# Mutating a nanobody against a macro domain-containing protein from Halobacteria

Target sequence: MEFTVVRGDIAAQSADALVNAAGTSLRMGSGVAGALRRGGGPELNEAAMAKGPVELGDVAVTDAFDLDADVVIHAAAMPHYGDGQATAESIRDATRNALEAADDRGCESLVVPALGCGVAGFDLEDGARIICETIRTFDPASLREVRFVAYDDDEFDTVSRVATETA

Starting nanobody, numbered sequentially along the chain: QVQLQESGGGLVQPGGSLRLSCAASGSISSFHKVGWYRQAPGKQREQVATIFRNGFLLYADSVKGRFTISRDNAKNTVYLQMNSLKPEDTAVYYCNARGRGFFDPGASSWGQGTQVTVSS

All structures and changes in binding described here were predicted by computer, not measured.

## L58F and R98M

The L58F/R98M mutant was predicted to bind less strongly than its parent, the starting nanobody. It carried an aromatic ring in CDR2 and one less positive charge in CDR3. Neither protein could be placed reliably on the target, so contacts offered no explanation, and the parent was kept.

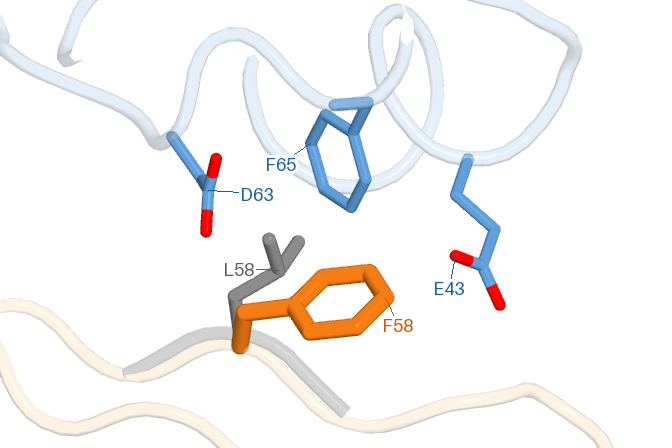
L58F near target Glu43, Asp63 and Phe65, with the parent overlaid on the mutant's pose (old side chain gray, new orange, target residues blue). In every panel, a dashed line is a polar contact in that particular model; some don't hold up in repeat predictions, and the text doesn't count them.

## L58I and G106A

With L58I and G106A, the modelled complex seemed more loosely bound. One mutation shifted a side-chain branch in CDR2 and the other added a methyl group in CDR3. The binding mode remained uncertain, and both were dropped.

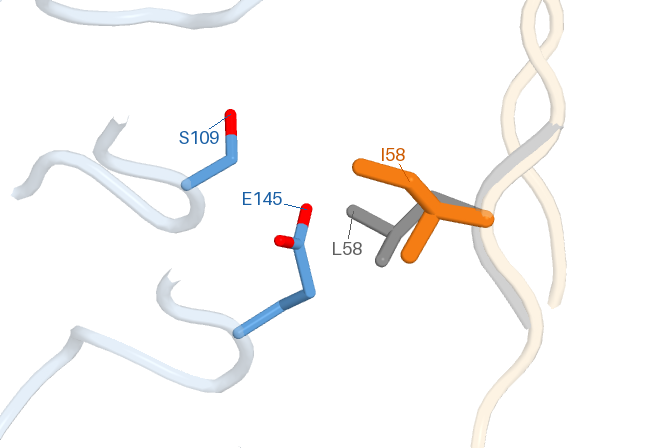
L58I near target Ser109 and Glu145, with the parent overlaid on the mutant's pose.

## F56L, L58F and R100H

For predicted binding, the combination of F56L, L58F and R100H was detrimental. It moved an aromatic ring two places along CDR2 and replaced a CDR3 arginine with a mostly uncharged histidine. No dependable contacts emerged to account for the loss, and the parent stayed.

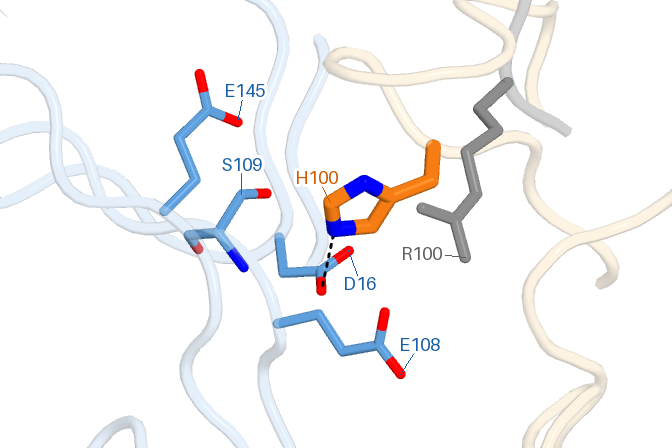
R100H near target Asp16, Glu108, Ser109 and Glu145, with the parent overlaid on the mutant's pose.

## L58F and R98K

The L58F/R98K mutant was expected to bind more weakly than the parent and was discarded. Unlike methionine, lysine preserved the charge at nanobody position 98, but the pairing with Phe58 again gave no trustworthy orientation.

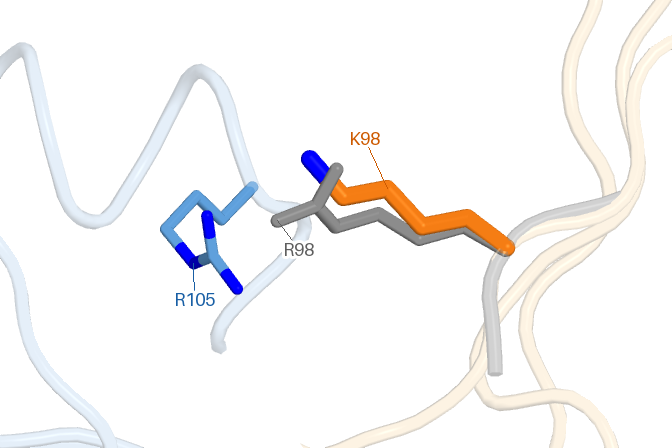
R98K near target Arg105, with the parent overlaid on the mutant's pose.

## F56I and L58V

With F56I and L58V, the computed complex appeared less tightly bound. Both mutations put smaller, β-branched side chains into CDR2. The docking was still too uncertain to interpret, and neither was retained.

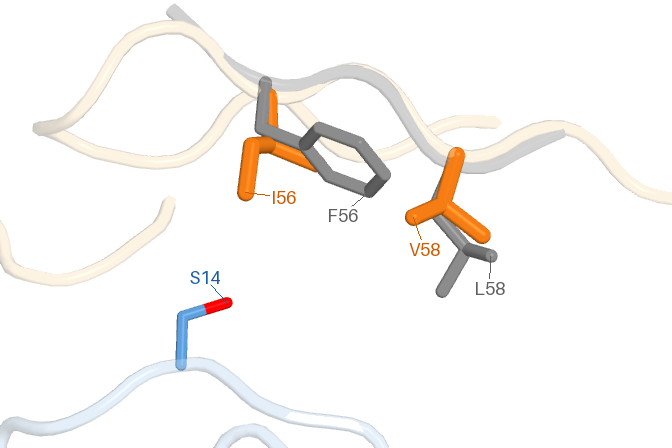
L58V and F56I near target Ser14, with the parent overlaid on the mutant's pose.

## H32N

As far as predicted binding went, H32N was beneficial. Replacing this CDR1 histidine with a smaller amide gave a model in which contacts could be read, with Asn32 grazing the target's loop residues Asp16 and Asp70. Asparagine can donate hydrogen bonds to carboxylates, which may suit this acidic patch, although such light contact hardly explained the gain. This mutant became the parent.

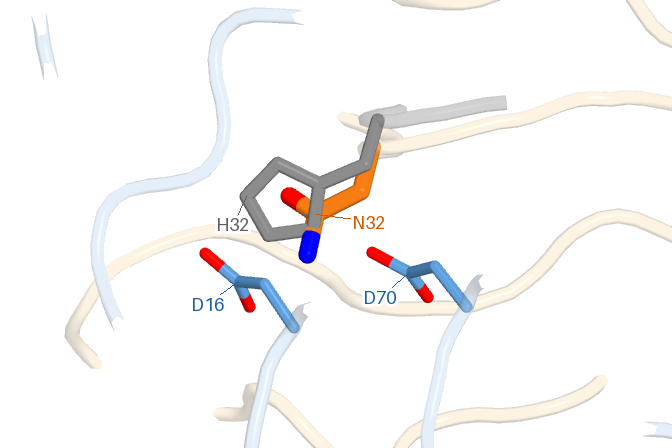
H32N beside target Asp16 and Asp70.

## L58E and R98K

The L58E/R98K mutant was predicted to bind much more strongly than the parent, and replaced it. In CDR2, Leu58 had rested against target Thr62, whereas Glu58 formed a salt bridge with Arg105, a positive helix residue on a largely acidic surface. In CDR3, Arg98 had paired with target Asp68, whereas Lys98 hydrogen-bonded to the backbone of Phe65 and Ala69.

The wider interface shifted too. Nanobody Asn32, Phe52 and Phe56 gained packing against target Asp70, Arg105 and Asp104, respectively. Framework Gln44 left target Pro42, and Gln47 left Asp63 and Phe65. The improvement may have reflected this overall reseating and could not be assigned to either mutation alone.

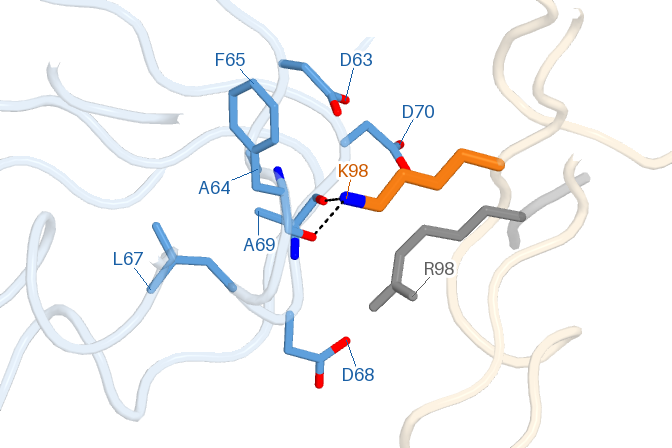
R98K beside the target segment from Asp63 to Asp70.

## E58M and K98R

With E58M and K98R, the modelled complex seemed about as tightly bound as before, so the parent was kept. Met58 gave up the salt bridge to target Arg105 and lay against Val61 and Thr62. Arg98 kept the backbone hydrogen bond to target Ala69, lost the one to Phe65, and bridged Asp68 and Asp70 while packing along that loop. Framework Gln44 and Gln47 regained target Pro42 and Asp63. Gains and losses may have cancelled, and the Glu58 salt bridge did not appear indispensable.

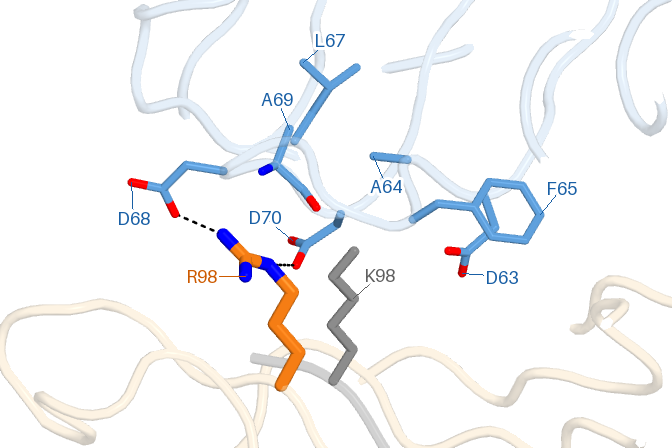
K98R with target Asp63, Phe65, Asp68, Ala69 and Asp70.

## K33L, D104Q and G106K

Together, K33L, D104Q and G106K improved predicted binding and were carried forward. In CDR1, Lys33 had formed a salt bridge with target Asp63 and both packed against Asp70 and hydrogen-bonded to its backbone. Leu33 only brushed Asp70 and Val71. In CDR3, position 104 made no lasting contact before or after, while Lys106 just reached target Asp66, where glycine had made no stable contact.

Nanobody Lys98 gained packing against target Asp70 but lost both backbone hydrogen bonds, and framework Arg45 lost its salt bridge to target Glu43. These contacts did not explain the gain. One possibility was that a more positive CDR3 suited the acidic surface.

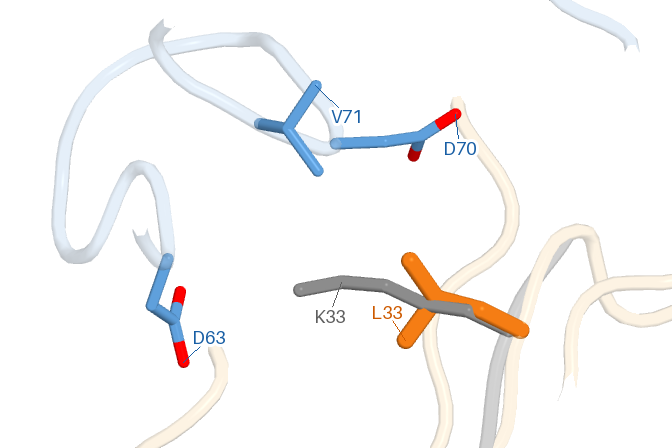
K33L near target Asp63, Asp70 and Val71.

## G99Y

The G99Y mutant was expected to bind more strongly than the parent and took its place. Neither the glycine nor the tyrosine at this CDR3 position touched the target consistently. Tyrosine allows fewer backbone conformations than glycine and may have steadied the loop, but the contacts gave no direct reason.

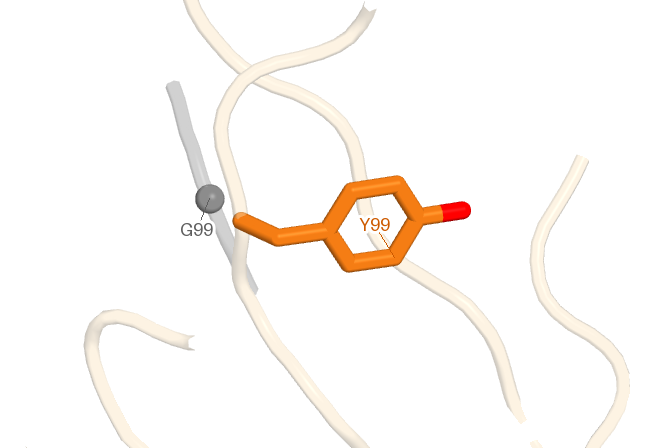
G99Y, with no target residue close enough to be drawn.

## F52I and N54Y

With F52I and N54Y, the computed complex seemed far more loosely bound, and the mutant was rejected. In the parent's CDR2, Phe52 lay against target Val71 and Arg105, while Asn54 hydrogen-bonded to the backbone of target Asp104 and touched Gly106. The mutant could no longer be positioned reliably. Losing the flat ring, crowding the end of the target helix with a tyrosine, or both could have been responsible.

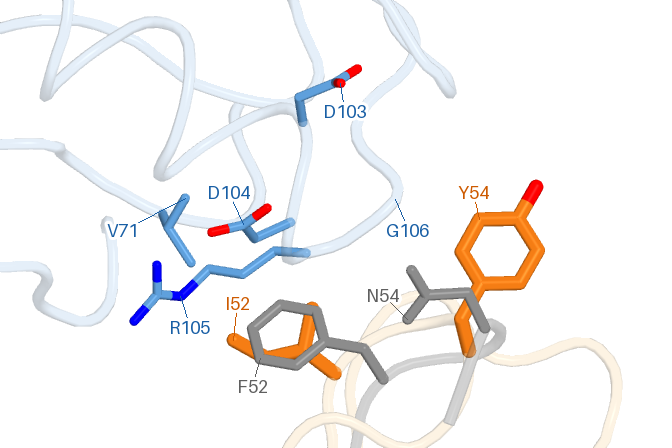
N54Y and F52I near target Val71, Asp104, Arg105 and Gly106.

## F56I

On its own, F56I was strongly detrimental to predicted binding and was not kept. The CDR2 ring of Phe56 had covered target Asp104 and Arg105, whereas Ile56 merely skimmed Asp104. Since both side chains are hydrophobic, reach and shape probably mattered most. An aromatic face can lie along an arginine side chain in a way that a short, branched group cannot.

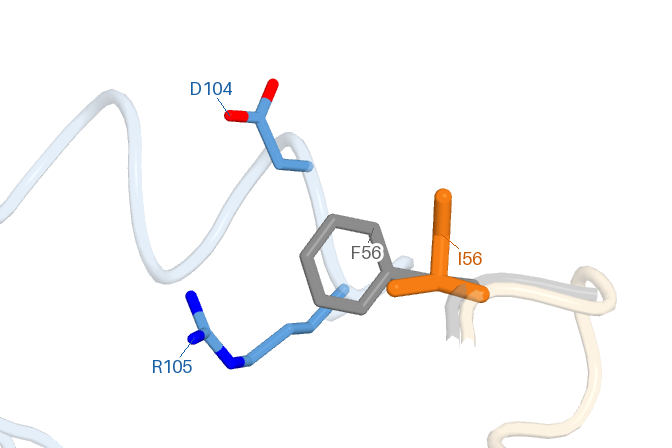
F56I beside target Asp104 and Arg105.

## F103G and A107I

The F103G/A107I mutant was predicted to bind more strongly and became the parent. Neither CDR3 position made persistent contact with the target, before or after. Nearby, nanobody Lys106 exchanged packing against target Asp68 for a hydrogen bond from its own backbone to that residue. The pair may therefore have acted indirectly, by adjusting the loop's shape.

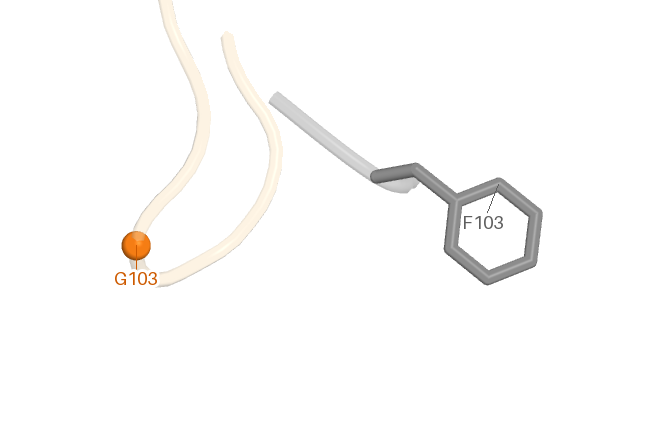
F103G, with the parent overlaid on the mutant's pose and no target residue close enough to be drawn.

## F52I, F56L and K106R

With F52I, F56L and K106R, the modelled complex appeared much less tightly bound, and the parent was retained. Ile52 still met target Arg105 but lost Val71, and Leu56 only grazed Asp104 and Arg105, against which the ring had packed.

In the parent, Lys106 had hydrogen-bonded to the backbone of target Phe65, Leu67 and Ala69. Arg106 instead formed salt bridges with Asp16, Asp68 and Asp70, and hydrogen bonds to Ser14 and the backbone of Ala15 and Asp68. Meanwhile, nanobody Arg100 lost its salt bridge to target Asp68. The new polar contacts apparently could not offset the losses, though the arginine's own effect was not isolated.

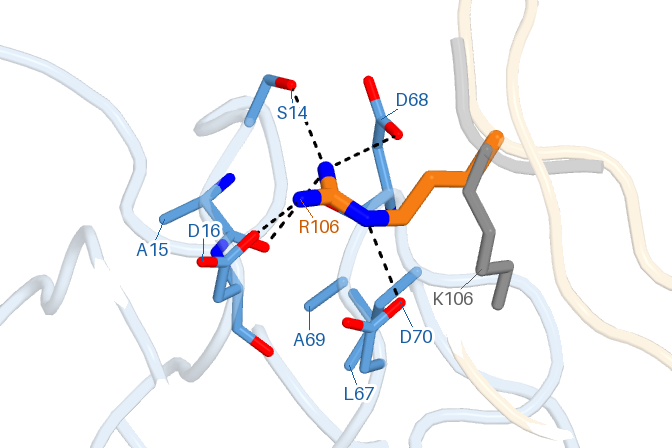
K106R among target Ser14, Ala15, Asp16, Asp68, Ala69 and Asp70.

## L33I and F52D

For predicted binding, L33I with F52D was highly detrimental, and both were dropped. In the parent, Leu33 sat against target Asp70, and Phe52 against Val71 and Arg105. The mutant had no dependable binding mode. Aspartate might have been expected to pair with Arg105, but it removed a broad nonpolar surface and brought negative charge near an acidic region. The altered branching at position 33 may also have contributed.

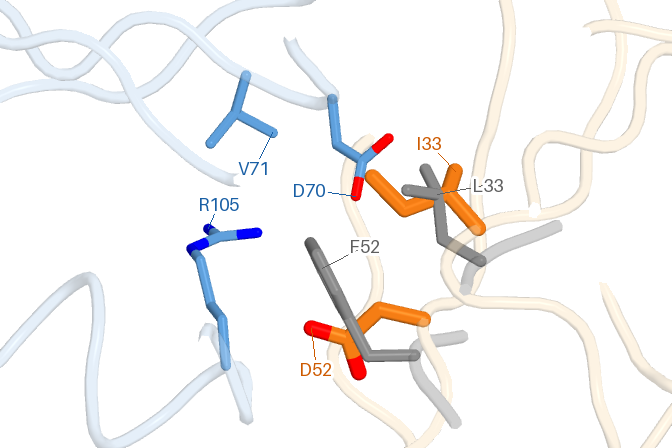
F52D and L33I near target Asp70, Val71 and Arg105.

## The resulting nanobody

The best design carried H32N, K33L, L58E, R98K, G99Y, F103G, D104Q, G106K and A107I. It was predicted to bind far better than the starting nanobody, with a confidently modelled interface.

Its sequence was: QVQLQESGGGLVQPGGSLRLSCAASGSISSFNLVGWYRQAPGKQREQVATIFRNGFLEYADSVKGRFTISRDNAKNTVYLQMNSLKPEDTAVYYCNAKYRGFGQPKISSWGQGTQVTVSS

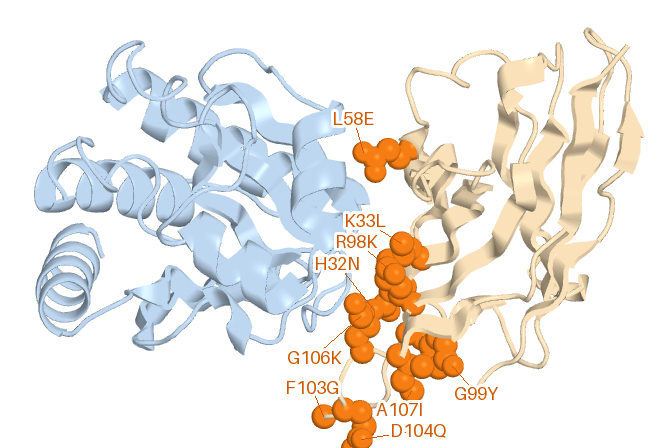
The whole complex, with the target in pale blue, the nanobody in pale orange and side chains that differ from the start as orange spheres.

## What the predictions favored

At the target helix ending in Asp104 and Arg105, the predictions favored aromatic side chains in CDR2. Phe56 had the clearest support, since its replacement alone sharply weakened predicted binding. Phe52, spanning target Val71 and Arg105, was replaced only alongside other residues, but each such mutant fared much worse. Nanobody Asn54 supplied a small hydrogen-bond donor for the backbone of target Asp104. Glu58 paired with target Arg105, although methionine served about equally when accompanied by Arg98.

Along the acidic stretch from target Asp63 to Asp70, the favored design presented positive CDR3 side chains. Lys98 bridged Asp63, Arg100 bridged Asp68, and Lys106 hydrogen-bonded to the loop's backbone. In CDR1, Asn32 hydrogen-bonded to target Asp70 and Leu33 packed against it. From the framework, Tyr37, Gln44 and Arg45 engaged target Asp63, Glu46 and Glu43, respectively. Nanobody Tyr99 and the Gly103/Ile107 pair helped without steady contact, perhaps by shaping CDR3.

The predictions argued against trading the CDR2 rings for smaller aliphatic or acidic groups, and against expecting extra salt bridges elsewhere to make up for their loss.